# A minibinder for a short-chain dehydrogenase/reductase

Our target is a short-chain dehydrogenase/reductase from Pentapetalae.

Here is its sequence: MGNAKERYAVVTGSNKGIGLETVKGLASNGVKVILTARNEKRGLQAIEKLKEFGFWDNNLVVFHQLDVTDPYSIASLVEFVKNQFGRLDILVNNAGINGFNTDDMVAPIINWRELTQTYEMAEKCIITNYYGAKETIEAFLPLLQLSDSPVIVNVSSTAGQLKHISNDWAHSVLDDTENLNEELIDKVLKEFMKDFKQGSLENKGWPIFLSAYKLSKAAVNSYTRLLAYRHKNLCINCVCPGFVKTDMNRNTGKLSVENGAASVVRLALLPSGSPSGHFFARHDLSTF

And here is our starting minibinder: MFKLEDFPDFSDAGWETLLKESERLAALYQSDDPSITPEERAQILADLEHVNDIRMQILANAR

Backbone model:
């Protein structure tokens, strides 16, 4: 980059946690960032927190609503970015869910065996984590192609590594980047959901714990590799921001969230010509 | 004593190991066994809360 050309970023699901810290990290590097949330109230609350940090005064962070599962919401954000910036330089796909409802779990006696995942909750997990990211990427591709150094970072998980999938067919489909396409990813996810509904996950070699989350992130990881193979002019990577160790009597969440976000920010700020098509465990190159 | 870092990869086996320990400790804590002293019951509760915290942190890291 030869000048002070402003860079424009979108971070999905960024009203809290890793997403919010990613927004802060990008803004601290002079990037103009759109902070997003499904819920306008929570998004505006995050903006108020950022005013205390000072980014609002510099006009580096703006809020826009986004639900990655709603095509009208995605189109609205794309139109906003087109009209306000004319291009997009950085897309961080951070929005996600694990597909479990823990609201009724009350310490100290937790009935863990009552923690179940319904077909509907599993489906929502896949729709949000994989299809939400895919649809957002596809909608922003025209604006990303207008950047001279476009970057996509998919916030994923080591839970999405192929070692968790013992189903030989699914493993080989997702690992074969040269022959992979979206229809094959769809087929893997459809077969998973069929076996989920039939109670056949273990017998068919699917993961059991966090099964839909694992499949959704494996799909994100494979889609990352597919897109990097297909679009050599974009820098496209996925990253697990890491596990947080917490002390019962310590405020470690903010420091851990900052450490996780640092791994995302590093990839989001990669210069033109940087490695693409990789999965990172925090800062370390890892295997799919 | 289990630690969060012992479960870095979301394995089915690790999750099940923590579940079995949580259930064992919960059963001990809730028992009416008169041989369990107040000090032992307090330690059982602390261990139970620790195991359950690890399981909740694993879920929180699946985001």
């Amino acid at each position: 980059m030869g000048n002070a050309k402003e860079r424009y970023a979108v971070v999905t699901g960024s009203n809290k946690g890793i997403g919010l810290e990613t927004v802060k990290g990008l803004a601290s590097n002079g990037v103009k960032v759109i902070l997003t949330a499904r819920n306008e109230k929570r998004g505006l609350q995050a903006i108020e927190k950022l005013k205390e940090f000072g980014f609002w005064d510099n006009n580096l962070v703006v809020f826009h609503q986004l639900d990655v599962t709603d095509p009208y919401s995605i189109a609205s954000l794309v139109e906003f970015v087109k009209n306000q910036f004319g291009r997009l330089d950085i897309l961080v796909n951070n929005a996600g869910i694990n597909g479990f409802n823990t609201d009724d779990m009350v310490a100290p006696i937790i009935n863990w065996r009552e923690l179940t995942q319904t077909y509907e909750m599993a489906e929502k997990c896949i729709i949000t984590n994989y299809y939400g990211a895919k649809e957002t990427i596809e909608a922003f591709l025209p604006l990303l192609q207008l950047s001279d150094s476009p970057v996509i970072v998919n916030v994923s998980s080591t839970a999405g590594q192929l070692k968790h999938i013992s189903n030989d067919w699914a493993h080989s489909v997702l690992d074969d980047t040269e022959n992979l396409n979206e229809e094959l990813i769809d087929k893997v996810l459809k077969e998973f959901m069929k076996d989920f509904k039939q109670g056949s996950l273990e017998n068919k070699g699917w993961p059991i714990f966090l099964s839909a989350y694992k499949l959704s992130k494996a799909a994100v990881n494979s889609y990352t590799r597919l897109l990097a193979y297909r679009h050599k002019n974009l820098c496209i990577n996925c990253v697990c921001p890491g596990f947080v160790k917490t002390d019962m009597n310590r405020n470690t969440g903010k420091l851990s969230v900052e450490n996780g976000a640092a791994s995302v920010v590093r990839l989001a700020l990669l210069p033109s010509g940087s490695p693409s098509g990789h999965f990172f465990a925090r800062h370390d190159l890892s295997t799919f | 004593m289990f630690k969060l870092e012992d479960f870095p990869d979301f394995s089915d086996a690790g999750w099940e190991t923590l579940l079995k320990e949580s259930e064992r400790l919960a059963a001990l804590y809730q028992s009416d066994d008169p041989s369990i002293t107040p000090e032992e019951r307090a330690q059982i509760l602390a261990d139970l809360e620790h195991v359950n915290d690890i399981r909740m942190q694993i879920l929180a890291n699946a985001r």

Every structure and binding effect we discuss is predicted by computation, and none is measured at the bench.

## The second helix and the terminal loops

We begin with M56F, in the binder's second helix, which would seem to leave predicted affinity where it was. The methionine rests against the target's T102 and W112. Phenylalanine keeps both and also reaches target M105 and I110, while binder Q57 gains a hydrogen bond to target T246. The extra contact brings no evident benefit, so the starting design remains our best so far, the incumbent.

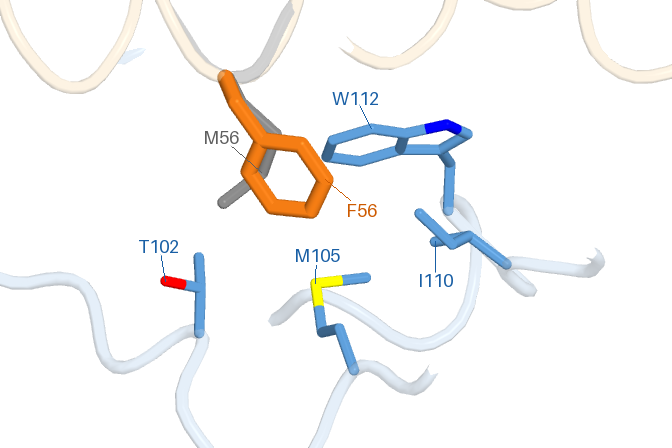
M56F beside target T102, M105, I110 and W112, with the old side chain in gray, the new one in orange and target residues in blue. Dashes in these pictures mark polar contacts in a single prediction; the text counts only contacts that most of the models share.

Give the binder M56F+A62G, and we expect it to bind far worse. F56 makes the contacts we just saw, which points us to the glycine in the binder's C-terminal loop. A62 nestles against target L210 and Y213, and its backbone hydrogen-bonds to target N98. Glycine trades all that for a backbone bond to Y213. Removing the methyl group probably leaves a gap and loosens the loop.

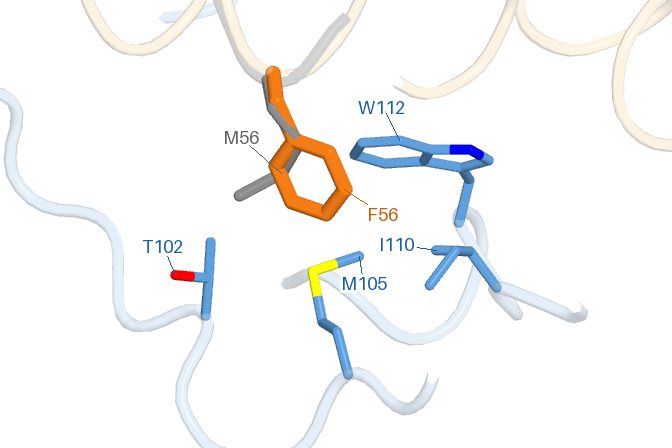
The M56F mutation of this pair, with target T102, M105, I110 and W112.

In terms of modelled binding, L4M+N52V is a long step backward. In the binder's N-terminal loop, methionine keeps leucine's contact with target F243 and adds K245. On the second helix, N52 hydrogen-bonds to target W112 and the backbone of P108, and lies against I110 and W112. Valine's side chain cannot form those bonds and simply touches P108. Binder S22 also loses its bond to W112. I suspect the missing amide, though the two mutations aren't separated.

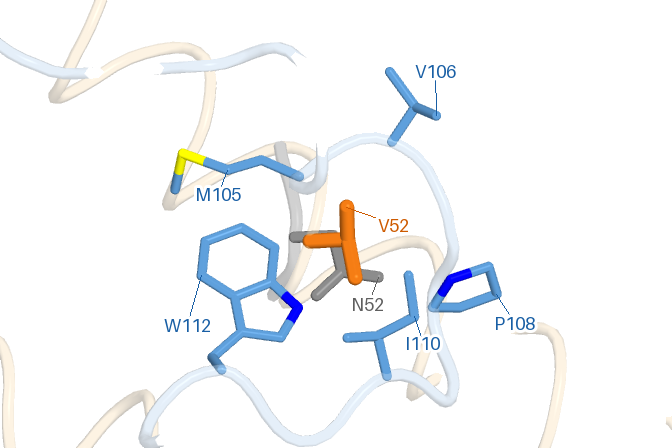
N52V among target M105, V106, P108, I110 and W112.

It would seem that P8M+F10M, both in the N-terminal loop, leaves computed affinity about level. Binder P8 only grazes target T158 and F243, whereas M8 settles onto F243. At binder position 10, methionine keeps target F243 and the backbone bond to K214 but gives up A159 and L210. A salt bridge forms between binder D53 and target R250, and one breaks between binder D9 and target K163. Gains and losses may cancel, and we keep the incumbent.

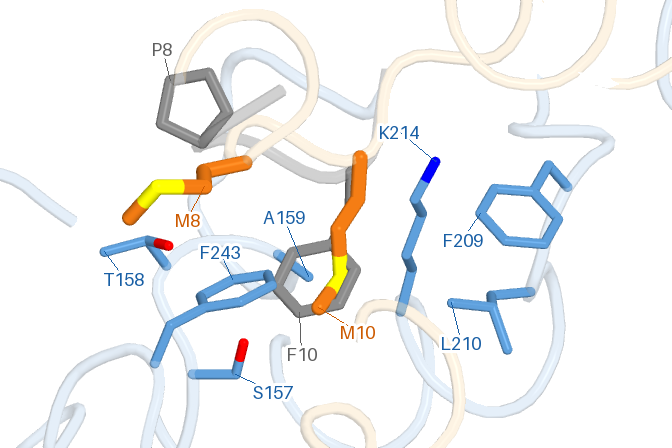
P8M+F10M, with target residues including T158, A159, L210, K214 and F243.

If the binder is given M56V, it is predicted to bind worse. Valine touches target M105 but loses T102 and W112, and new contacts from binder I58 and L59 to target F243 and L210 don't make up the difference. Methionine and phenylalanine both reach W112, so valine may simply be too short. Its branched side chain is also less comfortable in a helix.

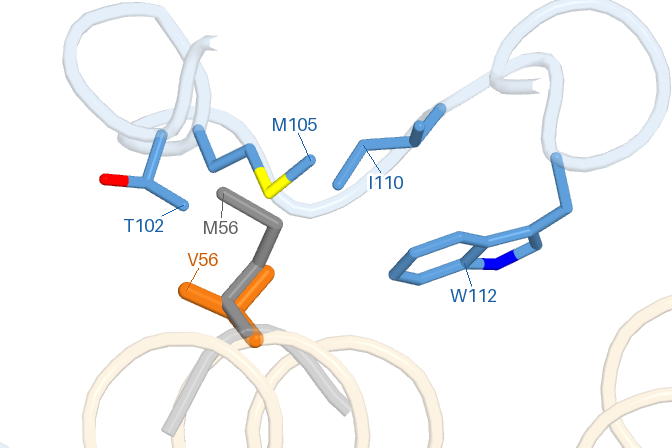
M56V near target T102, M105, I110 and W112.

For predicted binding, F7H+A62F is a large step back from the incumbent. Binder F7 hardly meets target F243, while histidine reaches T158, A281 and R282. Binder F62 retains alanine's partners and adds target A159. But despite some new contacts with target F243, both loops pay a price: binder D9 loses its salt bridge to target K163 and its backbone bond to H164, and binder R63 loses its backbone bond to target Y213. Perhaps the bulky ring displaces the loops, though either mutation could be responsible.

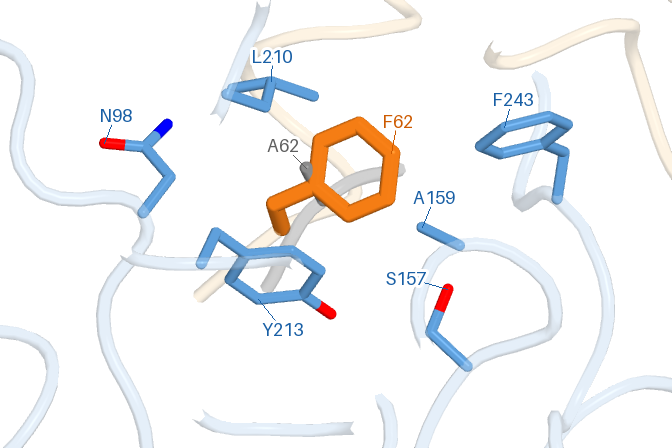
A62F among target N98, S157, A159, L210, Y213 and F243.

## The helices facing target P108, W112, R113 and F209

The mutant E23Y+I58S would seem to leave predicted affinity far lower. In the incumbent, E23 on the first helix forms a salt bridge with target R113, and I58 on the second leans against target F209. The mutant cannot be placed reliably on the target, so I have no new contacts to describe. Losing a charge pair and a hydrophobic contact together is a plausible cause, but we can't divide the blame.

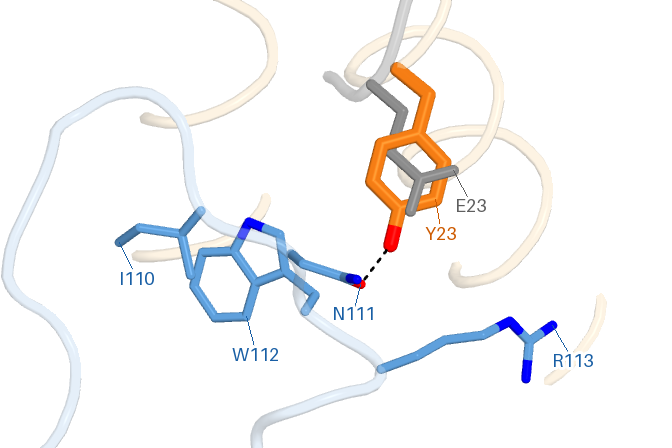
E23Y with target I110, N111, W112 and R113.

With W15I, we expect the binder to hold the target less well. This first-helix tryptophan spans target W112 and F209, and isoleucine reaches only F209. Binder I58 and L59 also lose touch with F209, although binder P8, D9 and D12 pick up contacts. My inference is that the broad ring organizes a hydrophobic cluster shared by both helices.

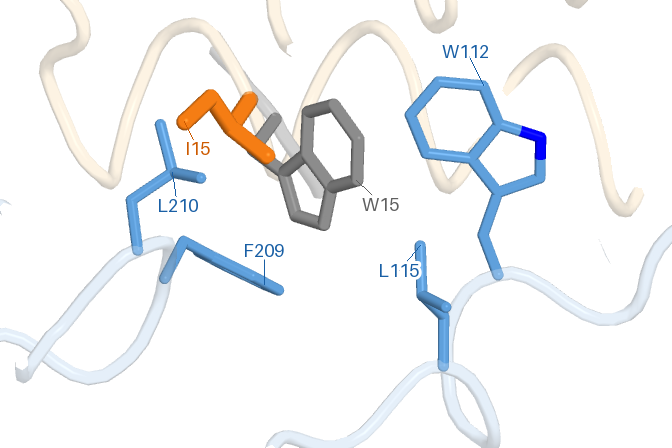
W15I beside target W112, L115, F209 and L210.

In modelled binding, E49K is neither a gain nor a loss. This second-helix glutamate just brushes target P108, and lysine lies more fully against it. Neither forms a salt bridge with the target, which may be why reversing the charge matters so little. The starting design is still our incumbent.

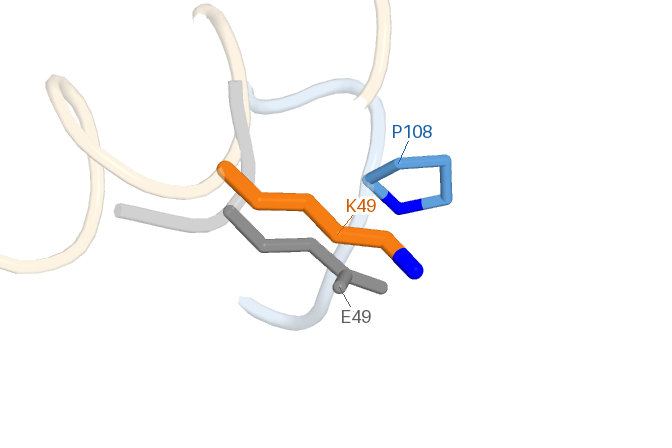
E49K next to target P108.

It would seem that R55M leaves predicted affinity higher. Arginine and methionine both lie against target W112 from the second helix, and binder Q57 gains a hydrogen bond to target T246. We saw that bond appear with M56F to no benefit, so it is an unlikely explanation by itself. More plausibly, methionine covers the tryptophan without the cost of partly burying a charge. We carry R55M forward in a new incumbent.

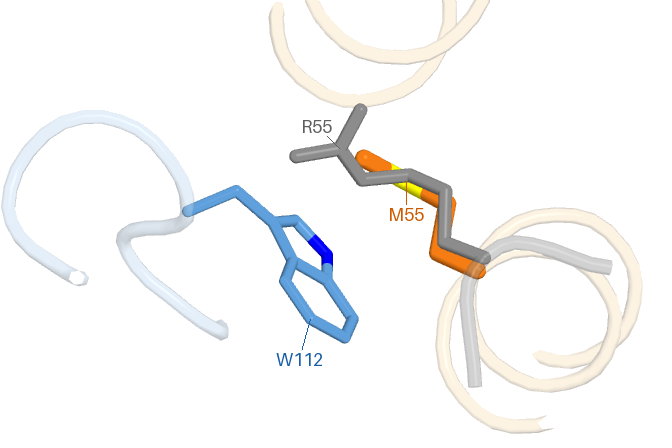
R55M next to target W112.

## Around target Y213, F243 and I110

Add A62W to that incumbent, and it is predicted to bind worse. Tryptophan reaches target G96, I97 and N98, stays against Y213 and forms a backbone bond to it. However, it loses alanine's contact with L210 and its bond to N98. Next door, binder R63 trades target I18 and Y213 for a bond to N94. All three mutants that replace A62 have fallen behind, which suggests a site sized for a methyl group.

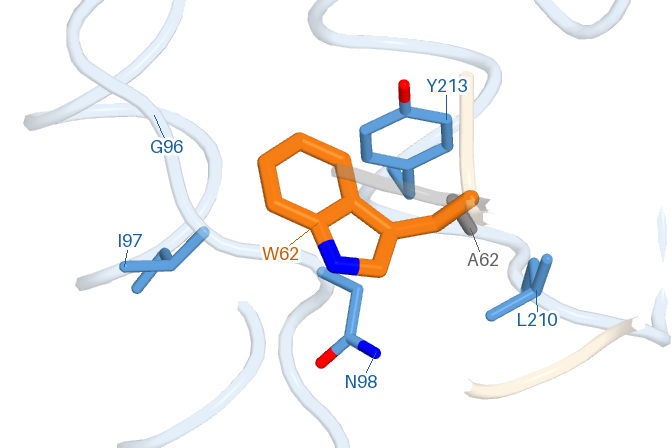
A62W among target G96, I97, N98, L210 and Y213.

In terms of computed binding, P8E+M56F is an improvement over the incumbent. Glutamate lies against target F243, which proline only skims. Binder M56, in this background, touches target M105 and W112, while phenylalanine touches I110 and W112. Binder L59 also gains target L115. M56F alone made no difference earlier, but that was before R55M, so the benefit could come from E8, from F56 beside M55, or from the combination. Both mutations join the incumbent.

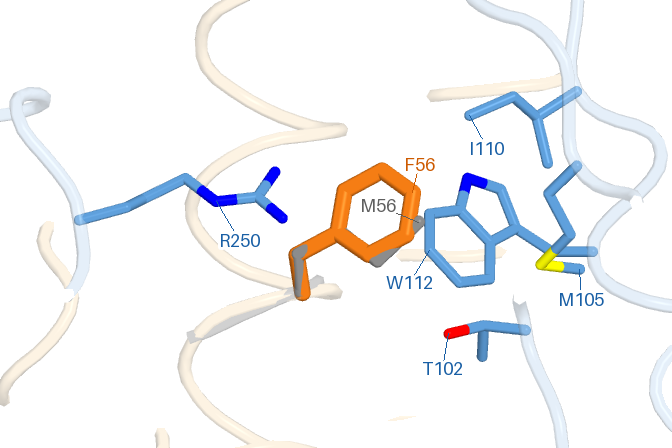
M56F with target T102, M105, I110, W112 and R250.

## The edges of the interface

The mutant E5M+E8I appears to leave predicted affinity unchanged. Binder position 5 has no lasting target contact with either side chain, and isoleucine at position 8 meets target F243 just as glutamate does. That suggests the negative charge at position 8 isn't essential. We keep both glutamates.

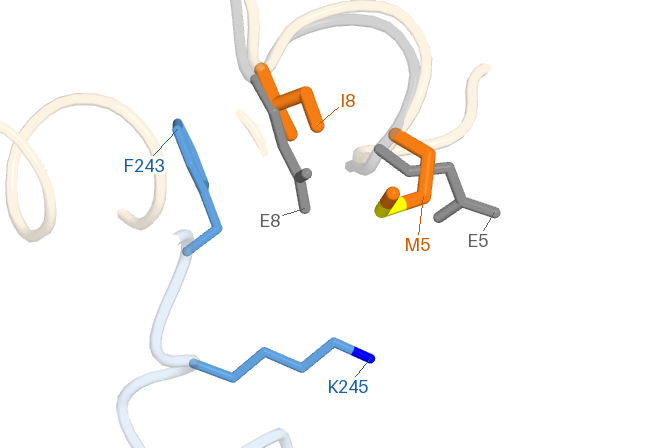
E5M+E8I with target F243 and K245.

If we give the binder D47E, we expect it to bind no differently. Neither acid makes a stable target contact from this second-helix position, so the extra length presumably has nothing to reach. Binder I58 loses its contact with target F243 at no apparent cost, and the incumbent stays.

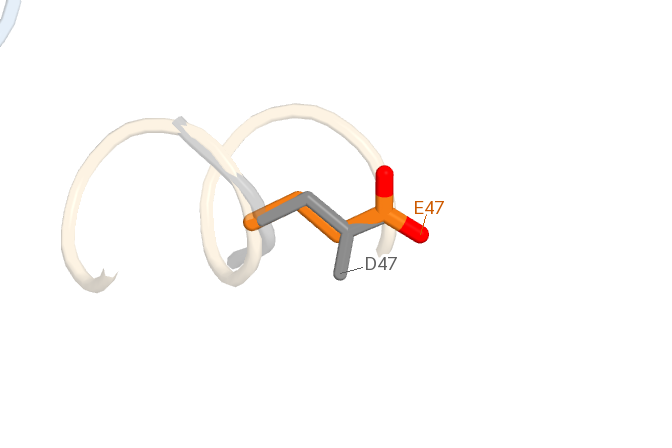
D47E, with no target residue near enough to be drawn.

For predicted binding, D53S is neither a step forward nor a step back. The second-helix aspartate touches target M248, while the shorter serine has no regular partner. An acid resting against a methionine probably contributes little, and we leave D53 in place.

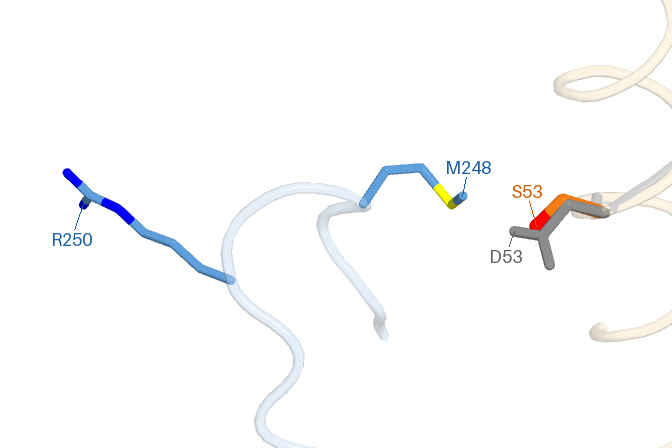
D53S with target M248 and R250.

## The interface as a whole

Our best design is therefore P8E+R55M+F56 in composition, reached by R55M and then P8E+M56F. It is predicted to bind far better than the starting design, and its interface is modelled with confidence.

Here is its sequence: MFKLEDFEDFSDAGWETLLKESERLAALYQSDDPSITPEERAQILADLEHVNDIMFQILANAR

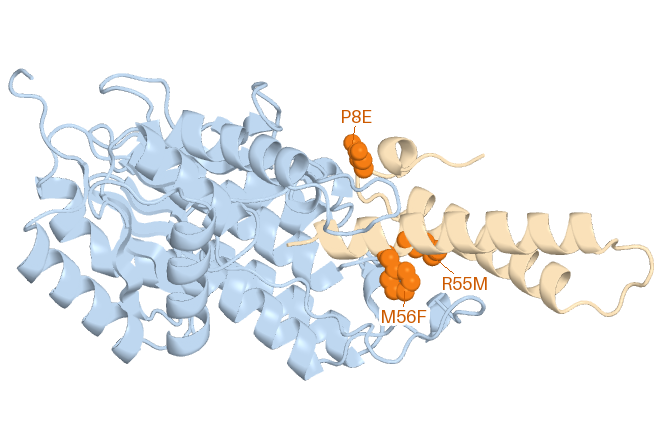
The final complex, with the target in pale blue, the binder in pale orange and the side chains of P8E+R55M+M56F as orange spheres.

So what does this target want? The predictions favor a hydrophobic collar around target W112 and F209: a broad aromatic at binder position 15, methionine over arginine at 55, a long or aromatic side chain at 56, and aliphatic residues at 19, 58 and 59. They favor an amide at binder position 52, bonding to target P108 and W112. The best design also sets its acids E16 and E23 against target R113, and D12 against target K214.

In the loops, they favor alanine at binder position 62, tucked against target L210 and Y213. Binder positions 8 and 10 cover target F243 and seem to accept some variety, as do the peripheral positions 5, 47, 49 and 53. What the predictions advise against is shrinking binder position 15 or 56, making 62 either smaller or bulkier and, on the evidence of paired mutations, giving up the amide at 52 or the acid at 23 together with the hydrophobe at 58.